# Side-chain swaps in a minibinder against histone acetyltransferase HPA2

The target was histone acetyltransferase HPA2 from Solibacillus.

Target sequence: MNIRILGYKDAEQYHKVRLHGLLNYPTFFSSSYEHENNYTVPEIEQRLRPQADKFTLGAFKESQLIAIATFKRETNAKLNHKGFLVGMYVMPEEREKGVARALVEELLRLLRENEGLEQLHLTVESTNERAIALYESLGFKQYALERHALKVDGNYYDEVWMVKEL

Starting minibinder sequence: MKKLRYPTNIFYKVKSNSGKDIYLSALGYRAGKNIATHVAVSKKGKYDSNLGAWVPTGEVEAYFEFTAKSTEDFLRKVEEVVEKAKKEVQ

Predicted complex (target, then binder):
Amino acid sequence: MNIRILGYKDAEQYHKVRLHGLLNYPTFFSSSYEHENNYTVPEIEQRLRPQADKFTLGAFKESQLIAIATFKRETNAKLNHKGFLVGMYVMPEEREKGVARALVEELLRLLRENEGLEQLHLTVESTNERAIALYESLGFKQYALERHALKVDGNYYDEVWMVKEL
Amino acid sequence: MKKLRYPTNIFYKVKSNSGKDIYLSALGYRAGKNIATHVAVSKKGKYDSNLGAWVPTGEVEAYFEFTAKSTEDFLRKVEEVVEKAKKEVQ
Repeated sequence: MNIRILGYKDAEQYHKVRLHGLLNYPTFFSSSYEHENNYTVPEIEQRLRPQADKFTLGAFKESQLIAIATFKRETNAKLNHKGFLVGMYVMPEEREKGVARALVEELLRLLRENEGLEQLHLTVESTNERAIALYESLGFKQYALERHALKVDGNYYDEVWMVKEL
Repeated sequence: MKKLRYPTNIFYKVKSNSGKDIYLSALGYRAGKNIATHVAVSKKGKYDSNLGAWVPTGEVEAYFEFTAKSTEDFLRKVEEVVEKAKKEVQ
């Protein structure tokens, strides 16, 4: 398994994996399949464009992209000590094989040299005990419960907020 | 020579050989002993006051990837790509 920052040439595989998640696991995302399914290739390329304060990691099984996670740093000066892990998705057939852990470990390794970054935040559905346990094992701590964080097809889902001090 | 922390961005606003403004973002990050690099070039840019730089926006007109063996090699190769982009982007 190879983990690297996704670039311009990865746009089509990235889009396929992300759309699969948005369609089949909508409670993992605040965005929607309906919104993103309409993106053109140039739009996907622009959104994927890697920057030091925003990039997407991909896990590859040989040449196949099987999991994604995005890092975003706050850009405003008062908030610039904070960043977020968003858009974590592992293809269903690759779950429970340490892929999500490997992605987060690689992200944390890349961020160790990130100047002035002090906190990495994420949200996860409150009933996703496996994901919460994974993040706890990597040093994240729960600090808030957001009631009715998502409304999907008339159903409400709560999210926990977690943070790792860097 | 400066010590760079990775991942890092270097931004350029330069004139192409045809006299048009072009905007580049070079991202470098550690990949084992090497520095993996992505360079994206656009014809549009927006000044970002938090970064103090012109950041490429809009469509990617050209894209380059390479690895570098050191920070010095990274900086040198980025400059080579900037010169190549000035020739290639009309």

All structures and binding effects described here, however plausible, were computed rather than measured.

## Round 1: R30N

Binder Arg30, on strand 2, lay against target Glu113, formed a salt bridge with it, and hydrogen-bonded through its backbone to target Arg109. The prediction was that R30N might leave the binder about as potent as the starting design, which remained the template for further swaps.

Asn30 kept the backbone bond but lost the contacts with Glu113. The salt bridge therefore seemed to add little, as is common for charge pairs exposed to water.

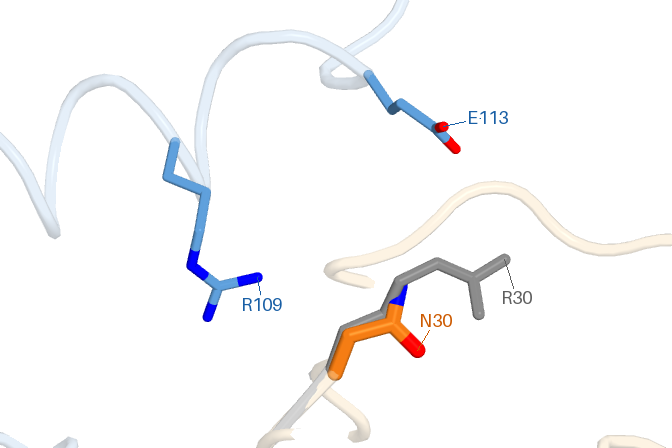
R30N with target Arg109 and Glu113, showing the old side chain in gray, the new one in orange and target residues in blue. Dashes in these pictures mark polar contacts in a single prediction; the discussion ignores those that don't recur across predictions.

## Round 2: R5K

Binder Arg5 sat in a loop, resting against target Glu113 and Glu115. With R5K applied, predicted binding was maintained, and the template was left unchanged.

Lys5 could not be placed reliably, so its contacts offered no explanation. Keeping a positive charge near the glutamates may have been sufficient.

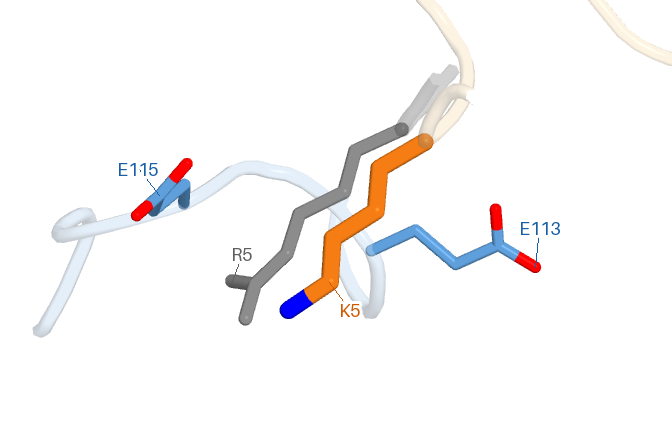
R5K with target Glu113 and Glu115.

## Round 3: L27F

Binder Leu27, on strand 2, touched target Ile5 and the target loop residues Pro50, Gln51 and Ala52. Computational scoring of L27F suggested better binding, and this variant became the template.

Phe27 retained those partners and also reached target Phe55. Binder Pro7 shifted from target Ala52 to Phe55, and binder Asn9 stopped leaning on Ala52. The larger, flat ring probably filled this mostly nonpolar patch more completely than leucine had.

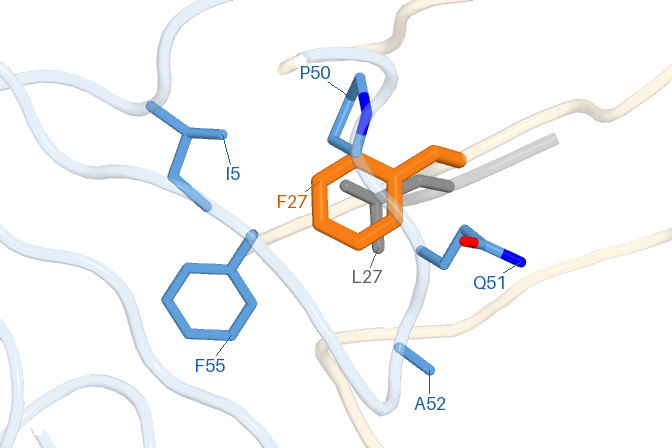
L27F with target Ile5, Pro50, Gln51, Ala52 and Phe55.

## Round 4: E59P

Binder Glu59, in a loop, only grazed Pro42 on a target helix. As for E59P, the variant was predicted to bind much like the template and was not kept.

Pro59 had no lasting contact with the target. Binder Arg5 gained contact with target Glu113, while binder Tyr63 lost contact with target Gly7. Position 59 appeared too peripheral for its charge or flexibility to matter much.

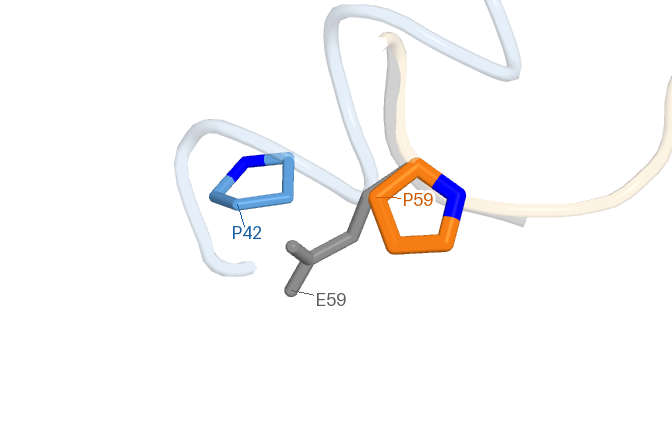
E59P with target Pro42.

## Round 5: N9G

Binder Asn9, on strand 1, touched target Gln51 and hydrogen-bonded to the backbone of target Ala52. Once N9G was introduced, the binder was predicted to bind more loosely, so the template kept Asn9.

The modelled arrangement was too uncertain to assign contacts. Glycine has no side chain to supply the hydrogen bond and tends to destabilize strands, and either effect could have contributed.

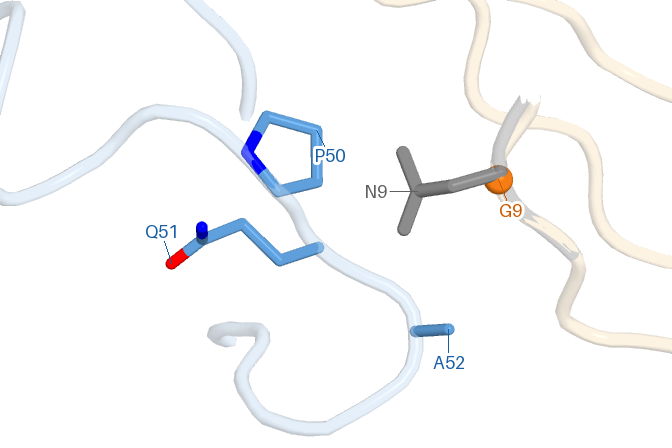
N9G with target Pro50, Gln51 and Ala52.

## Round 6: F27W

Binder Phe27 occupied the patch formed by target Ile5, Pro50, Gln51, Ala52 and Phe55. The model indicated that F27W greatly weakened the interface, and the swap was discarded.

No dependable placement emerged for Trp27. Its fused rings were plausibly too bulky for a site that accommodated phenylalanine, suggesting that added size helped here only up to a limit.

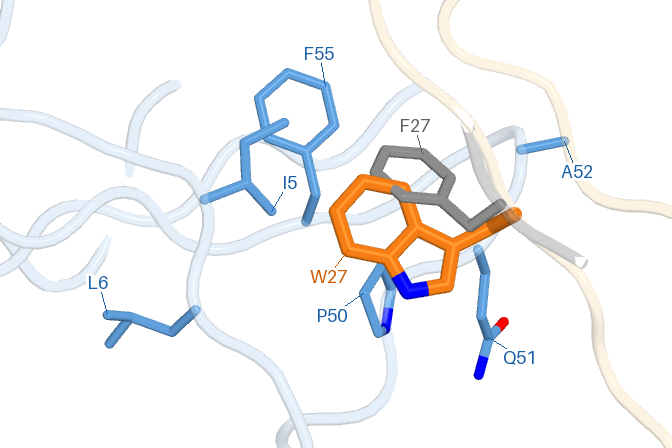
F27W with target Ile5, Leu6, Pro50, Gln51, Ala52 and Phe55.

## Round 7: Y6F

Binder Tyr6, a loop residue, hydrogen-bonded through its backbone to target Glu113. The calculation suggested that Y6F might render the binder about as potent as the template, which stayed as it was.

Phe6 preserved the bond, which did not involve the tyrosine hydroxyl, and this probably explained the tolerance. Elsewhere, binder Asn50 gained a hydrogen bond to the backbone of target Thr75, while binder Pro7 and Tyr63 lost touch with target Phe55 and Lys9, respectively.

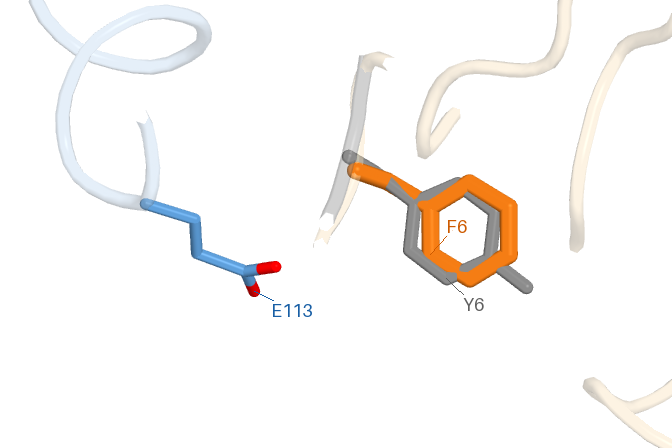
Y6F with target Glu113.

## Round 8: Y29M/R30N

Binder Tyr29, on strand 2, lay against target Ile5 and Leu110 and hydrogen-bonded to the Ile5 backbone. Its neighbor Arg30 engaged target Arg109 and Glu113 as before. With Y29M/R30N applied, predicted binding was reduced, and neither swap was carried forward.

Neither new residue could be positioned with confidence. Because R30N alone had been neutral in the starting design, Y29M was the likelier cause, although it was not tested alone. Methionine is nonpolar but offers neither a ring nor a hydroxyl to bond with the target backbone.

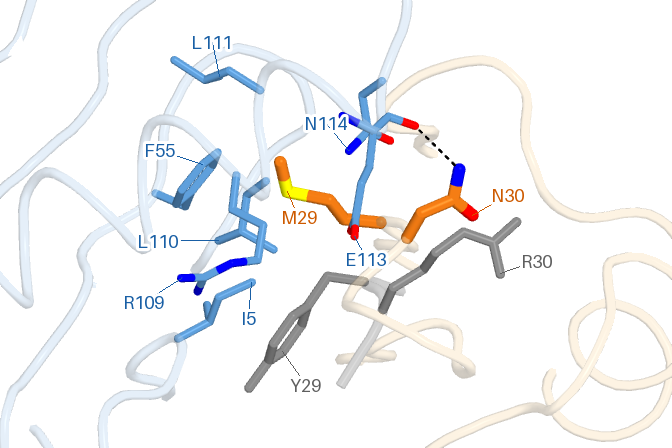
Y29M/R30N with target Ile5, Phe55, Arg109, Leu110, Leu111, Glu113 and Asn114.

## Round 9: Y29E

Binder Tyr29 spanned Ile5, on a target strand, and Leu110, on a target helix. Scoring Y29E in the model suggested far poorer binding, and the template retained tyrosine.

The position of Glu29 remained unresolved. The swap presumably gave up the aromatic contact and also set a charge beside nonpolar side chains, where shedding water is costly. That would fit a larger loss than the methionine-containing variant showed.

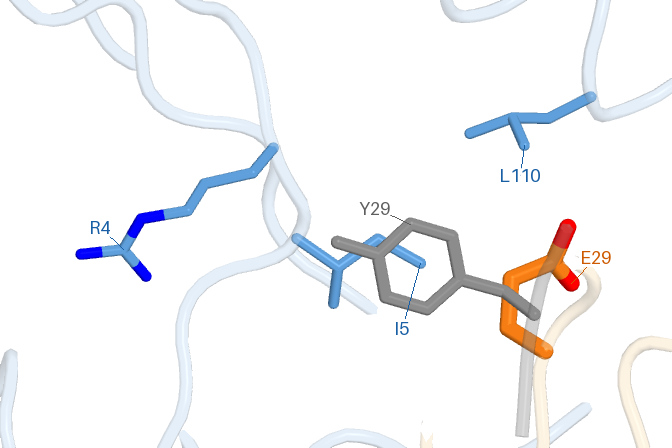
Y29E with target Arg4, Ile5 and Leu110.

## Round 10: N9T/F11Y

Both swaps lay on binder strand 1, where Asn9 touched target Gln51 and bonded to the Ala52 backbone, while Phe11 had no consistent target partner. In the case of N9T/F11Y, the variant was predicted to bind more tightly and became the template.

Thr9 kept the hydrogen bond to Ala52 but no longer rested on Gln51, which Tyr11 now brushed. These small changes did not clearly explain the gain, and neither swap could be credited alone. Threonine, unlike glycine, favors strands and may have steadied this one while preserving the bond.

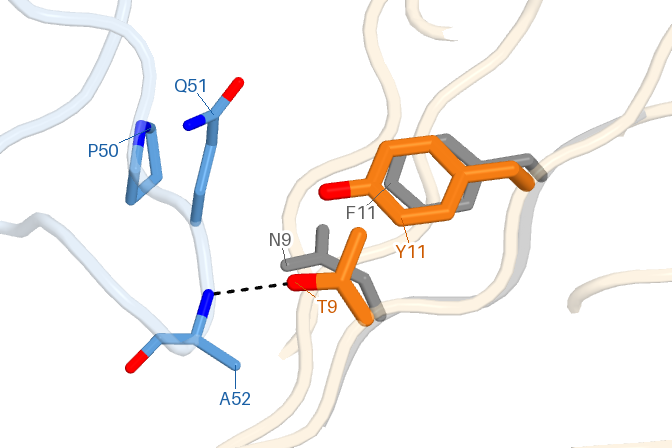
N9T/F11Y with target Pro50, Gln51 and Ala52.

## Round 11: K2R/Y6F

In the binder's N-terminal loop, Lys2 made no sustained target contact, and Tyr6 bonded through its backbone to target Glu113. Once K2R/Y6F was in place, the binder was expected to bind as before, and the pair was not retained.

Arg2 likewise found no partner, and Phe6 kept the backbone bond, while binder Arg30 lay less closely against Glu113. Neither swapped side chain appeared important to the interface.

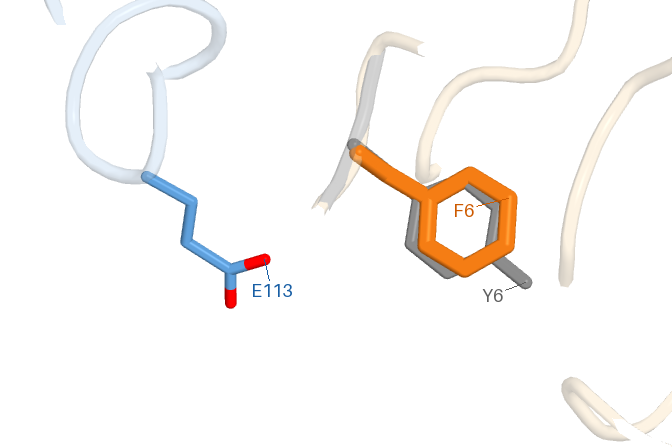
The Y6F swap with target Glu113.

## Round 12: V60I

Binder Val60, in a loop, rested against Tyr8 on a target helix. According to the model, V60I strengthened the interface, and it entered the template.

Ile60 still touched Tyr8 and extended to target Glu45, while the backbone of binder Pro56 gained a hydrogen bond to target Gln46. The extra carbon probably let this branched side chain fill the space between the helices bearing Tyr8 and Glu45.

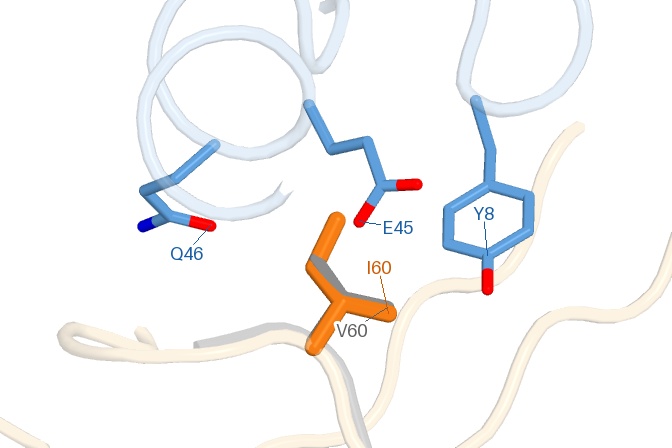
V60I with target Tyr8, Glu45 and Gln46.

## Round 13: F27L

Binder Phe27 still contacted target Ile5, Pro50, Gln51, Ala52 and Phe55. The prediction was that F27L might render the binder less potent than the template, so phenylalanine stayed.

Leu27 kept every partner except Phe55. Binder Pro7 moved from Phe55 back to Ala52, and binder Pro56 lost its bond to target Gln46. This mirrored round 3 and supported the inference that reaching Phe55 mattered.

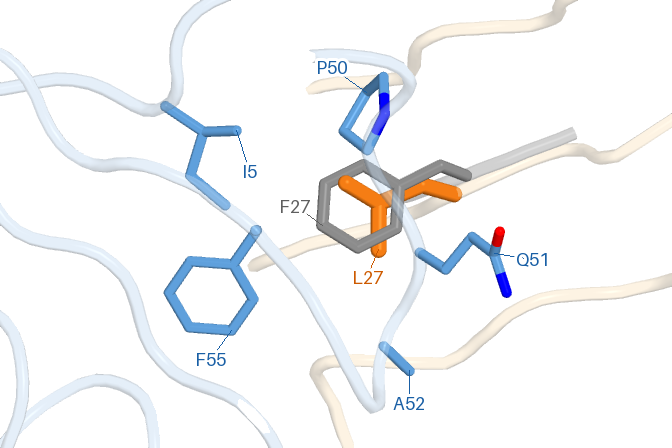
F27L with target Ile5, Pro50, Gln51, Ala52 and Phe55.

## Round 14: E59P

Binder Glu59, now next to Ile60, lay against target Pro42. With E59P applied to this template, computed binding was maintained, and Glu59 was kept.

Pro59 formed no persistent target contact. As in round 4, the contact with Pro42 seemed dispensable, even with a larger neighbor at position 60.

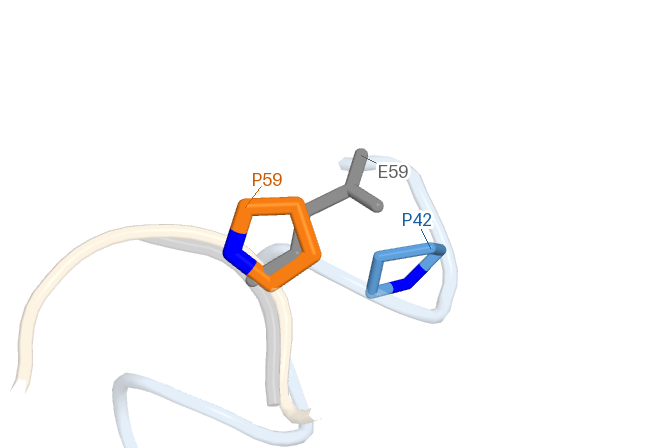
E59P with target Pro42.

## Round 15: L51K

Binder Leu51 sat in a loop without any stable contact with the target. Scoring L51K suggested better predicted binding, and the variant became the template.

Lys51 formed a salt bridge with Asp53 in a target loop, although binder Pro56 lost its bond to target Gln46. Replacing an unengaged nonpolar side chain with a complementary charge probably outweighed that loss.

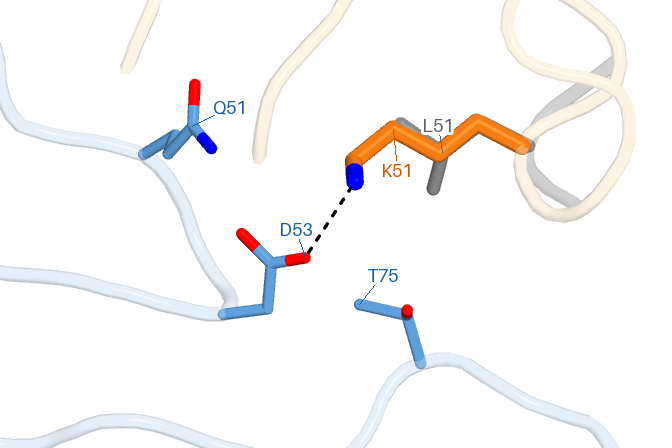
L51K with target Gln51, Asp53 and Thr75.

## The final template: N9T/F11Y/L27F/L51K/V60I

The variant from round 15 was the best overall. It was predicted to bind far better than the starting design, and its interface was modelled with confidence.

Final sequence: MKKLRYPTTIYYKVKSNSGKDIYLSAFGYRAGKNIATHVAVSKKGKYDSNKGAWVPTGEIEAYFEFTAKSTEDFLRKVEEVVEKAKKEVQ

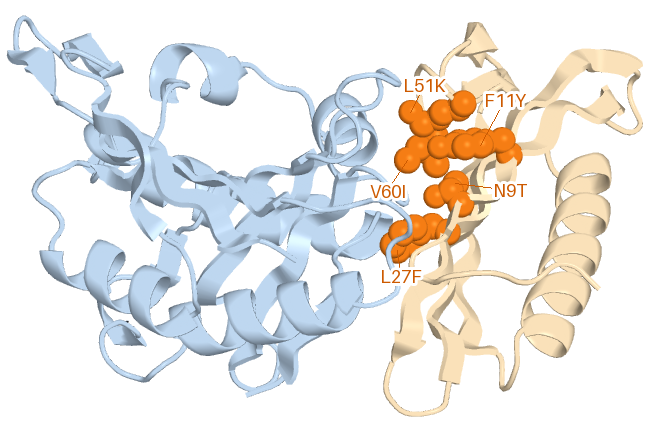
The whole final complex, with the target in pale blue, the binder in pale orange and side chains that differ from the start as orange spheres.

## What the predictions favored

The predictions favored an aromatic center on binder strand 2. At position 27, phenylalanine covered target Ile5, Phe55 and the Pro50–Ala52 loop, whereas leucine fared worse and tryptophan far worse. At position 29, tyrosine combined contact with target Ile5 and Leu110 with a hydrogen bond to the target backbone.

Around this center, the preferred design had a side chain at position 9 able to bond to the backbone of target Ala52, with Thr9 and Tyr11 favored as a pair. It also had isoleucine at 60 against target Tyr8 and Glu45, and lysine at 51 opposite target Asp53. Charge pairs were not equally useful, since removing the one between binder Arg30 and target Glu113 made little predicted difference. The swaps tried at binder positions 2, 5, 6 and 59 were similarly neutral.

The predictions argued against shrinking or enlarging binder Phe27, placing glycine at position 9, and replacing Tyr29 with glutamate or, probably, methionine.